# Shaping a nanobody against the sulfurtransferase TusA

The target, TusA from Alphaproteobacteria: MKHRAYVRIMDLEIDALGLLCPLPVLRLRKRMEPLQSGAEVRLIADDPAAIVDVPHFCNESGHSFVGMTEKNGQLEFIIRKG

The starting binder, a 124-residue nanobody: EVQLVESGGGVVQPGGSLRLSCAASGFSLKYYVMEWVRQAPGKGPEWVSSITADGSTTLYADSVKGRFTISRDNSKNTLYLQMNSLRPEDTALYYCARGDGGLSPEGSLNFDYSSQGTLVTVSS

The two are predicted to dock like this:
């Protein structure tokens, strides 16, 4: 089977490790401002509040929340700029 | 405990329809990419379809595009696959999976939990 996905290079990757609410979302908002619609962003965070905060931010700001996962004890969120 | 339990499989004639359901427990479906995967007897797994956490984007394998529809009902914590115009080559064990990452543009088999599977047999 050769459809095993390679991690796609995102348009932007944002390191928010060590930041607590509300800082991961504030950094996300600021870093996304210059991006064009359709841009894909990966946010890496370790504050569990981000699980609720990131989808909420996407909904309020008109971005698409693609999904999250946990890797190596860290949270990864994939967002598409609306 | 994370569980995915699928239902709706069975035997159907070519051209028929089936609807598969996948009930999630132990986590909220709304935070994850969800996927359907199938495996014909003696073959490797084949990605079928994916849907984003917010439901805004769906992807399908070329072999099922136009015939299958993935959907989710986050209030019932349930994923669905509507299968229309079934063909004998659609015969497989179908299972749902929770994506481990973002949405792959070409589909993927990146998942951290999957159901055990429900058999779909398409034969005359």
């Amino acid at each position: 089977m050769k459809h095993r996905a390679y991690v796609r290079i995102m348009d932007l990757e944002i390191d928010a490790l060590g930041l607590l609410c509300p800082l991961p979302v504030l950094r996300l908002r600021k870093r996304m401002e210059p991006l064009q619609s359709g841009a894909e962003v990966r946010l890496i965070a370790d504050d569990p509040a981000a699980i609720v905060d990131v989808p909420h931010f996407c909904n309020e700001s008109g971005h698409s929340f693609v999904g999250m996962t946990e890797k190596n004890g860290q949270l990864e969120f994939i967002i598409r700029k609306g | 405990e994370v569980q995915l339990v699928e239902s709706g499989g069975g035997v159907v004639q070519p051209g028929g329809s089936l609807r598969l359901s996948c009930a999630a427990s132990g986590f909220s479906l709304k935070y994850y990419v969800m996927e359907w995967v199938r495996q014909a007897p003696g073959k490797g797994p084949e990605w079928v379809s994916s849907i984003t956490a917010d439901g805004s984007t769906t992807l399908y394998a070329d072999s099922v595009k136009g015939r299958f529809t993935i959907s989710r009902d986050n209030s019932k914590n349930t994923l669905y696959l509507q299968m229309n115009s079934l063909r004998p080559e659609d015969t497989a064990l179908y299972y749902c999976a929770r994506g481990d990452g973002g949405l792959s543009p070409e589909g993927s088999l990146n998942f951290d939990y999957s159901s055990q599977g429900t058999l779909v047999t398409v034969s005359s």

The site centered on the target's strand from S64 to T69, with helix residues I51 and P55 and strand residues I78 and R80 nearby. Numbering is sequential along each chain rather than following an antibody scheme. Every structure and binding effect described here was computed, not measured.

Each mutant was made from, and compared with, the best design so far, called the template.

## CDR1 and the edge of the site

S28T was scored, and the predicted verdict was neutral. Neither serine nor threonine at this CDR1 position kept a lasting contact with TusA, so the added methyl group had little to act on. Binder D112 picked up a contact with target K2, but the template stayed unchanged.

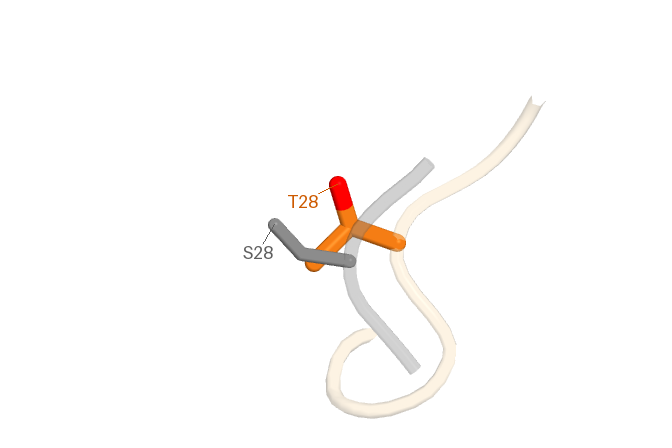
S28T, with the old side chain gray and the new one orange; target residues, blue in the close-ups, are too distant to appear here. Each close-up shows one of several predicted models, with close polar atoms joined by dashes; some don't hold up in repeat predictions, and the text doesn't count them.

Modeling suggested that, with Y32F and G107L, the binder retained its affinity. Binder F32 lay against target M68 as the tyrosine had, suggesting that this contact needed no hydroxyl. In CDR3, L107 gained a backbone hydrogen bond to target R4, while binder D100 lost its bond to target T69. Neither replacement was kept.

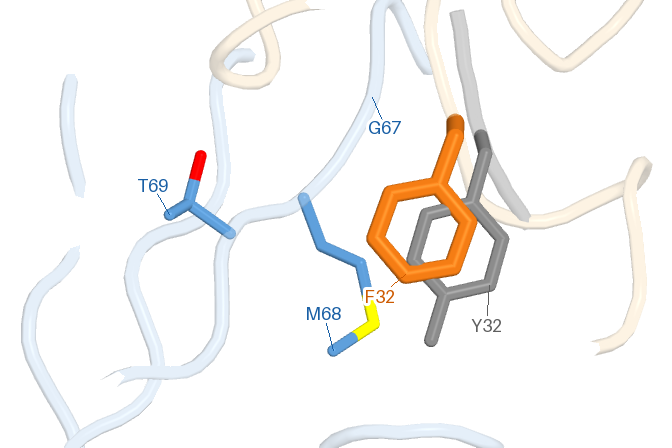
Y32F beside target G67, M68 and T69.

## The target strand, from S64 to T69

A53Q with D54S yielded a binder predicted to grip far less firmly than the template. Both original CDR2 residues had rested on target F65, with backbone-to-backbone hydrogen bonds from A53 to target V66 and from D54 to target F65. The mutant could not be placed reliably and was dropped. That close pairing was probably disturbed, though either replacement could have been responsible.

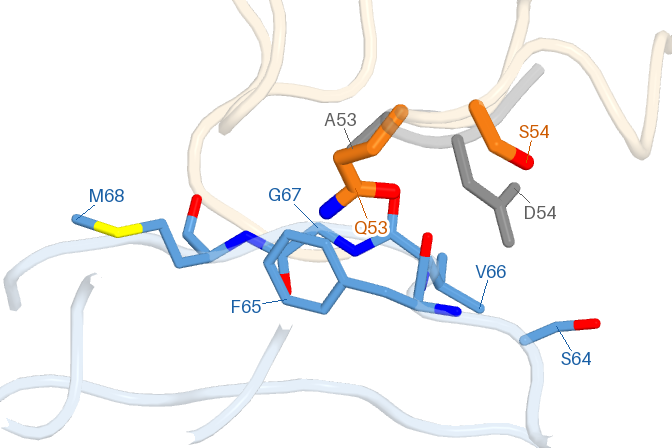
A53Q and D54S, laid onto the template's pose, with target S64 through M68.

As a variant of the template, D100P with P105E was an about equally effective binder in the prediction. Proline gave up the hydrogen bond from binder D100 to target T69, and glutamate gave up the packing of binder P105 against target R8. Both CDR3 contacts therefore looked dispensable, though the mutant was not adopted.

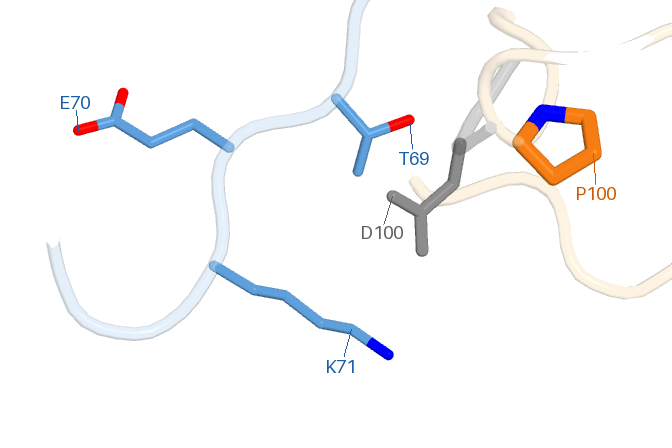
D100P near target T69, E70 and K71.

Next came T52N with T57E, which lowered the computed affinity. In CDR2, N52 still touched target V66 and added a hydrogen bond to target S64, as did binder S56. Binder E57 exchanged threonine's hydrogen bond to target R80 for packing and a salt bridge. However, binder D54 stopped packing against target F65, and binder D100 lost its bond to target T69. The new contacts apparently did not cover the cost, and the pair was discarded.

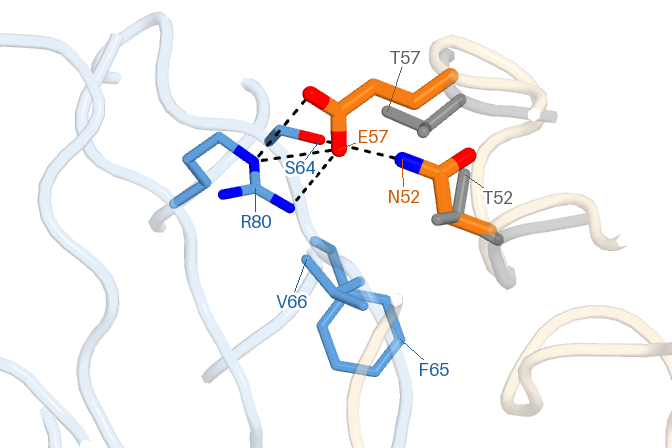
T52N and T57E with target S64, F65, V66 and R80.

With T57E and D100R in place, predicted binding rose. Binder E57 again lay against target R80, pairing its negative charge with the arginine's positive one, and binder S56 again bonded to target S64. Binder R100 only grazed target T69, where aspartate had made a hydrogen bond. This time binder T52 remained and D54 kept its packing. The salt bridge was a plausible source of the gain, but neither replacement was tested alone. Both entered the template.

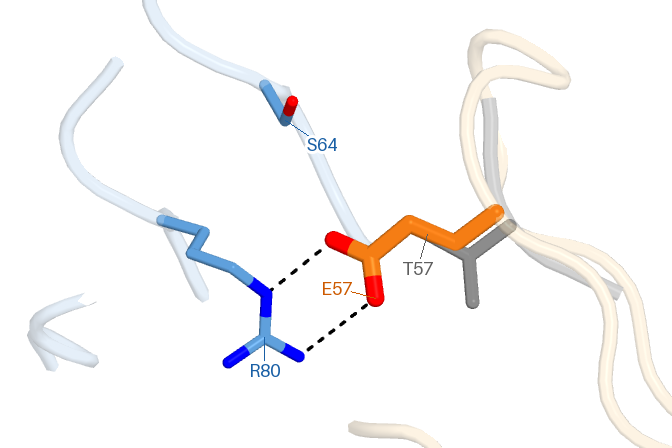
T57E with target S64 and R80.

## Around target F65

Scoring D54E with S108T returned a predicted loss. Binder D54 had packed against target F65 and hydrogen-bonded to its backbone through both main chain and side chain. Glutamate, with the same charge but one more carbon, hardly touched it. New contacts, including binder T108 against target Y6 and a backbone bond from binder G101 to target M68, apparently could not compensate. The template stood.

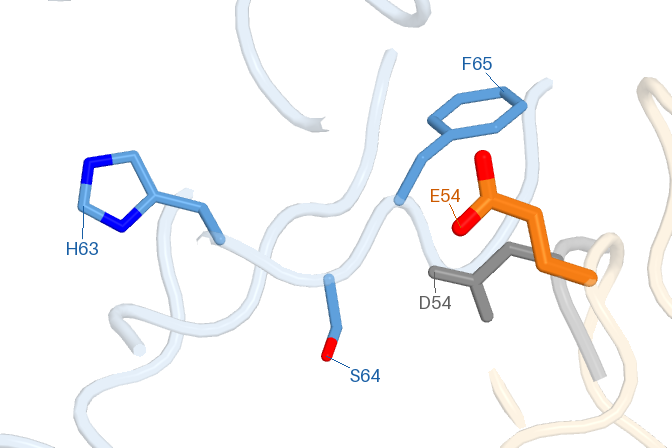
D54E beside target H63, S64 and F65.

Modeling indicated that, upon D54N alone, the binder lost much of its affinity. Asparagine is nearly the size of aspartate, yet it merely brushed target S64 and F65, without the earlier hydrogen bonds. Size alone seemed insufficient, perhaps because a carboxylate accepts a backbone hydrogen bond better than a neutral amide does. Aspartate stayed.

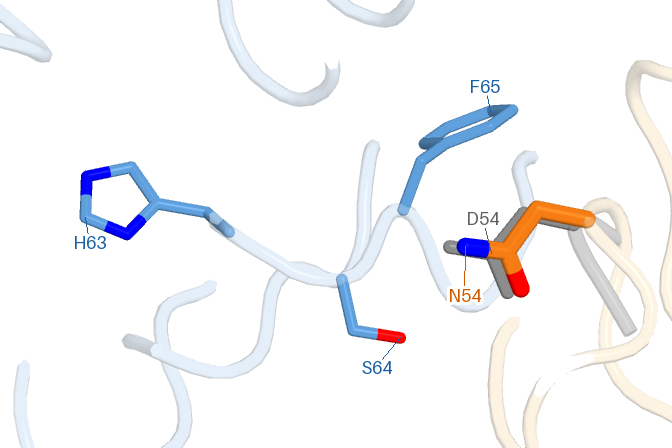
D54N beside target H63, S64 and F65.

## The target helix and M68

Y31D yielded a binder expected to hold TusA far more weakly, and it was rejected. In CDR1, Y31 had leaned on target helix residues I51 and P55 while its backbone bonded to that of target M68. With aspartate, no dependable pose emerged. A short, charged side chain was presumably a poor substitute for a broad ring on this nonpolar patch.

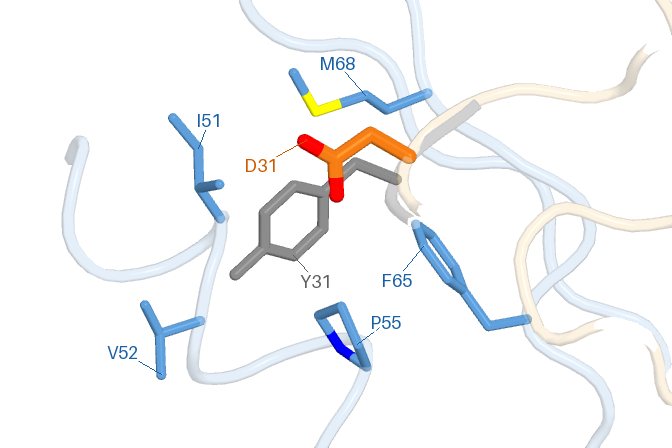
Y31D with target I51, V52, P55, F65 and M68.

The mutant carrying Y32W and N110Y was a far weaker predicted binder than the template. Binder W32 kept the contact with target M68 and extended to T69, binder Y31 also packed against that methionine, and binder position 110 had no stable contact before or after. These contacts did not explain the loss. Neither replacement was retained.

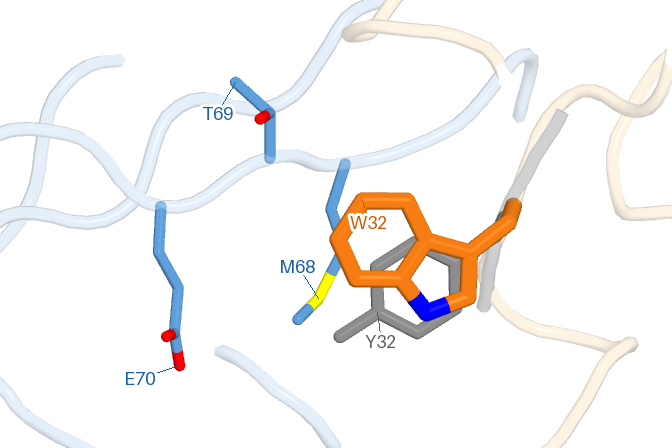
Y32W with target M68, T69 and E70.

## CDR2 and the target loop at Y6

For E57N with N110F, the modeled affinity was lowered relative to the template. The shorter, neutral N57 lost the salt bridge and scarcely reached target R80. Binder F110 found target Y6, where asparagine had lacked a steady partner, and the pose shifted. The result fitted a useful role for the charge pair, although the second replacement clouded that reading. Both were set aside.

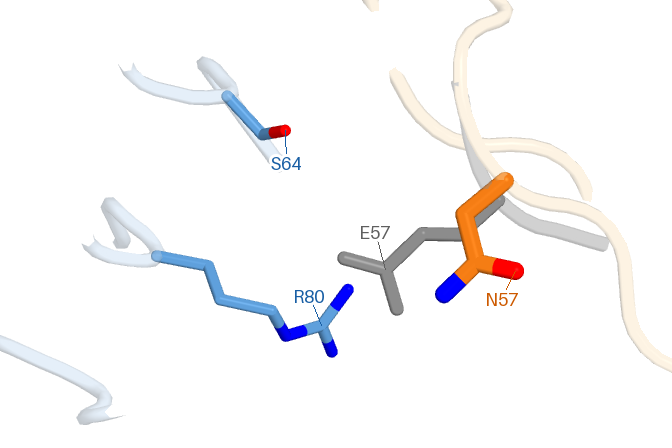
E57N with target S64 and R80.

With D54A in place, predicted binding fell steeply. Alanine has no side-chain acceptor, and the main-chain bond and packing with target F65 disappeared too, although binder Y31 gained packing against target M68. The aspartate, which was kept, may have helped hold the CDR2 backbone against the strand.

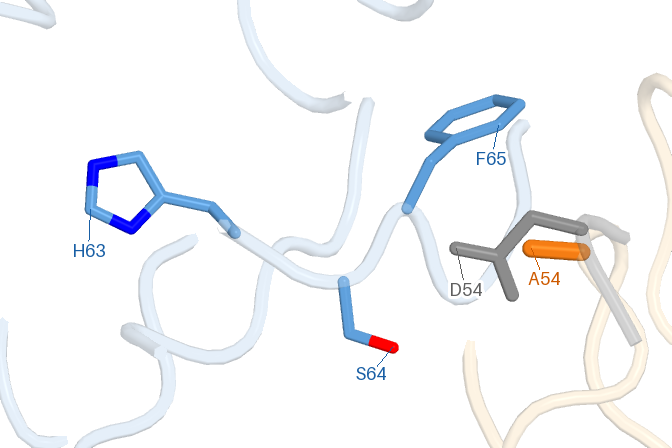
D54A beside target H63, S64 and F65.

S108I was scored as neutral for predicted binding. Binder S108 had only skimmed target Y6, and isoleucine found no lasting partner for its hydrophobic bulk. Added packing of binder Y31 against target M68 and binder R100 against target H3 brought no clear benefit, so the template remained.

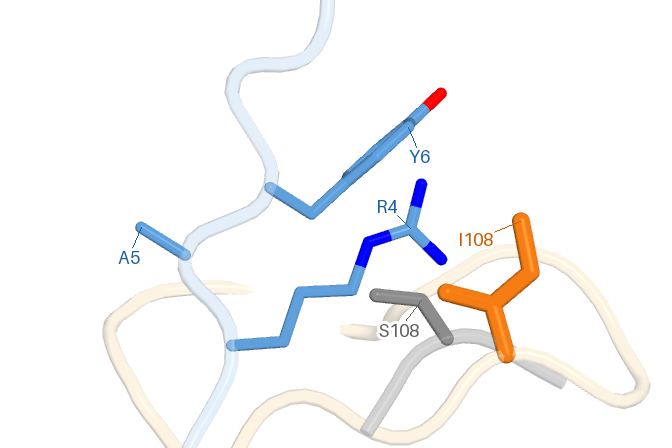
S108I near target R4, A5 and Y6.

## The middle of the target strand

Modeling suggested that Y32K with G102E cost the binder affinity. Binder K32 traded aromatic packing against target M68 for a hydrogen bond to its backbone. Binder G102 had lightly touched target V66 and I78, and glutamate made only glancing contact with target R8, M10 and V66. The pose moved: despite some new contacts, binder Y31 left target P55 and binder E57 stopped packing against target R80. New charges may have suited this largely nonpolar surface poorly, and neither was kept.

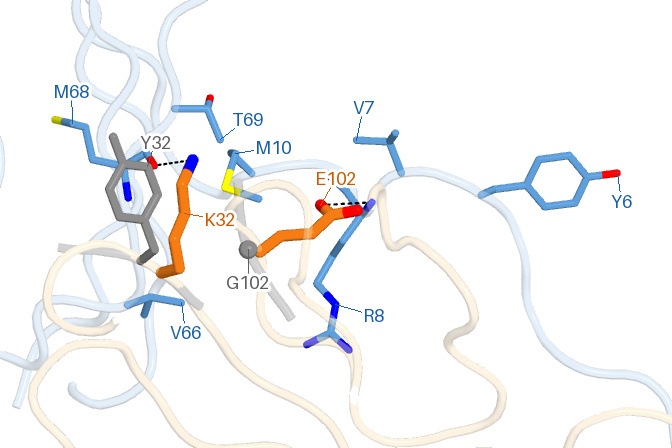
G102E and Y32K with target Y6, R8, M10, V66, M68 and T69.

A53P produced a binder with a far looser predicted grip and no trustworthy pose. Binder A53 had sat against target F65 and paired its backbone with target V66. Proline lacks a backbone amide hydrogen and restricts the chain's shape, either of which could have spoiled that fit. Alanine was retained.

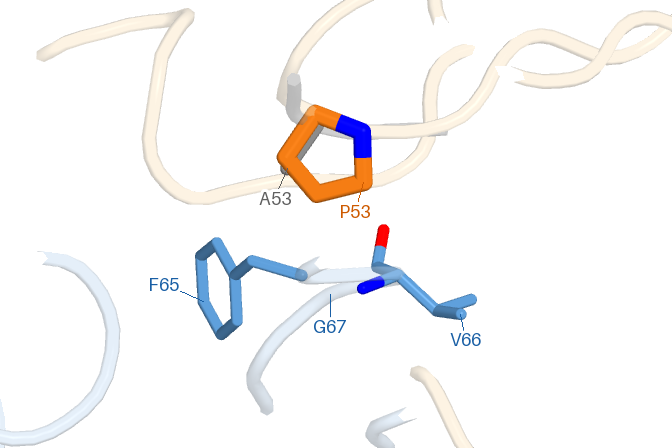
A53P, laid onto the template's pose, with target F65, V66 and G67.

As a variant of the template, D54L was computed to be a much weaker binder. It could not be positioned with confidence and was discarded. Leucine branches like aspartate but cannot supply the side-chain hydrogen bond to the backbone of target F65. Together with the other replacements at binder position 54, this pointed to a need for both aspartate's short reach and its carboxylate.

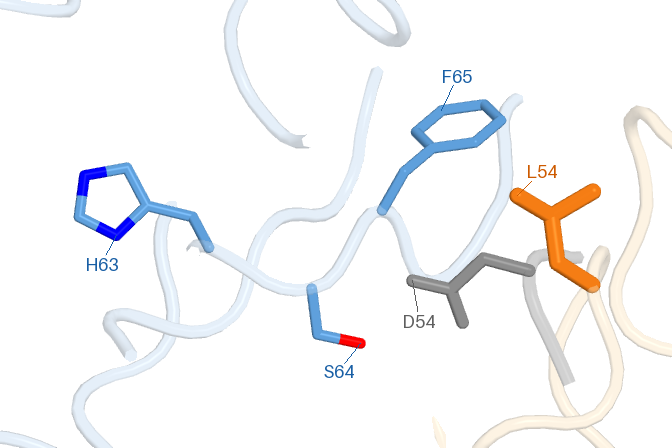
D54L beside target H63, S64 and F65.

Then came V33A, which raised the predicted affinity. In CDR1, valine had packed against target V66, whereas alanine only grazed target V66 and G67. Meanwhile, binder L103 settled against that same target valine, and binder E57 gained a hydrogen bond to target S64. Trimming one side chain may have let its neighbors fit better. This mutant became the template.

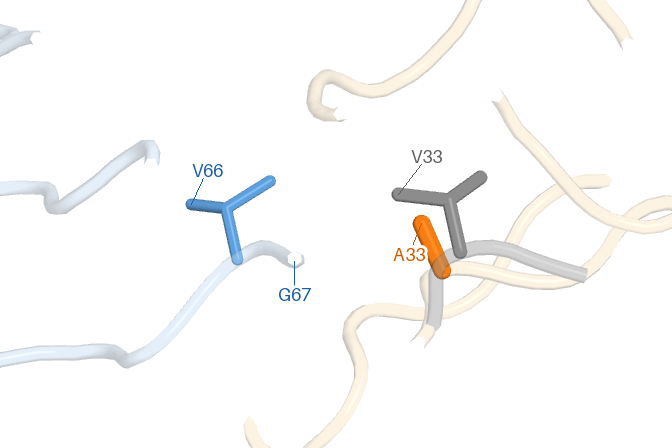
V33A with target V66 and G67.

With T52D and R100D in place, computed binding fell sharply. Binder T52 had rested on target V66, and binder R100 had hardly touched target T69; the mutant had no reliable placement and was dropped. Because the starting design had accommodated D100, suspicion fell on the new charge beside the target's nonpolar V66, though T52D was not tested separately.

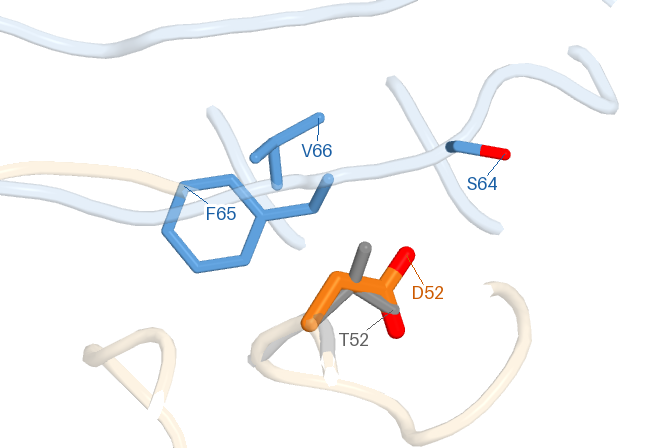
T52D, laid onto the template's pose, with target S64, F65 and V66.

G102N with P105G was scored, and the verdict was a predicted gain. Binder N102 packed against target I78, which glycine had only brushed. Binder G105 gave up proline's contact with target Y6, and binder G101 gained a backbone-to-backbone bond with target M68. A neutral side chain filling a gap, a more flexible CDR3, or both could have helped. The pair was carried forward.

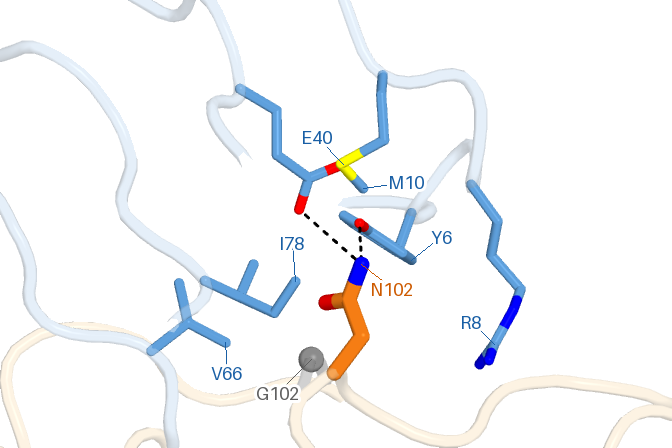
G102N with target Y6, R8, M10, E40, V66 and I78.

## The whole interface

The best design combined V33A, T57E, D100R, G102N and P105G. It was predicted to bind far better than the start, with a confidently modeled interface.

Its sequence: EVQLVESGGGVVQPGGSLRLSCAASGFSLKYYAMEWVRQAPGKGPEWVSSITADGSETLYADSVKGRFTISRDNSKNTLYLQMNSLRPEDTALYYCARGRGNLSGEGSLNFDYSSQGTLVTVSS

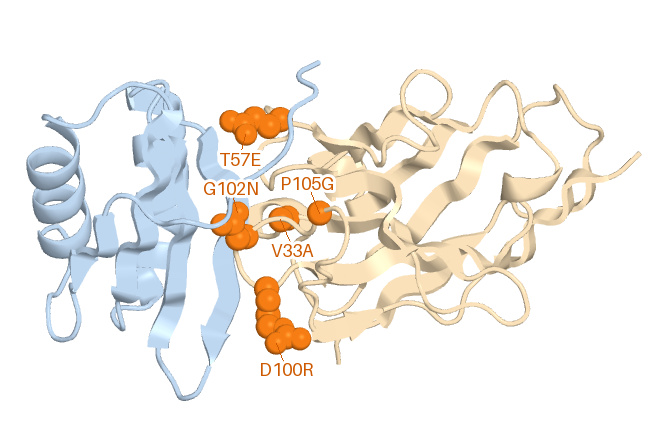
The final complex, with the target pale blue, the binder pale orange and the side chains that differ from the start as orange spheres.

The predictions favored a binder whose backbone paired with the target strand: A53 and D54 at target F65 and V66, and Y31 and G101 at target M68. They favored a small alanine at binder position 53 and aspartate specifically at 54. Aromatic rings suited CDR1, with Y31 covering target I51 and P55, and tyrosine or phenylalanine at 32 meeting target M68.

Around that core, the models preferred a small residue at binder position 33, with binder T52 and L103 against target V66. The best design also set E57 against target R80 and a neutral N102 against target I78, though each arrived alongside another replacement.

The predictions argued most clearly against replacing binder D54, placing proline at 53, or exchanging the ring at 31 for aspartate. Paired mutants suggested, less certainly, avoiding new charges at binder positions 32, 52 and 102, where the target presented mostly nonpolar side chains.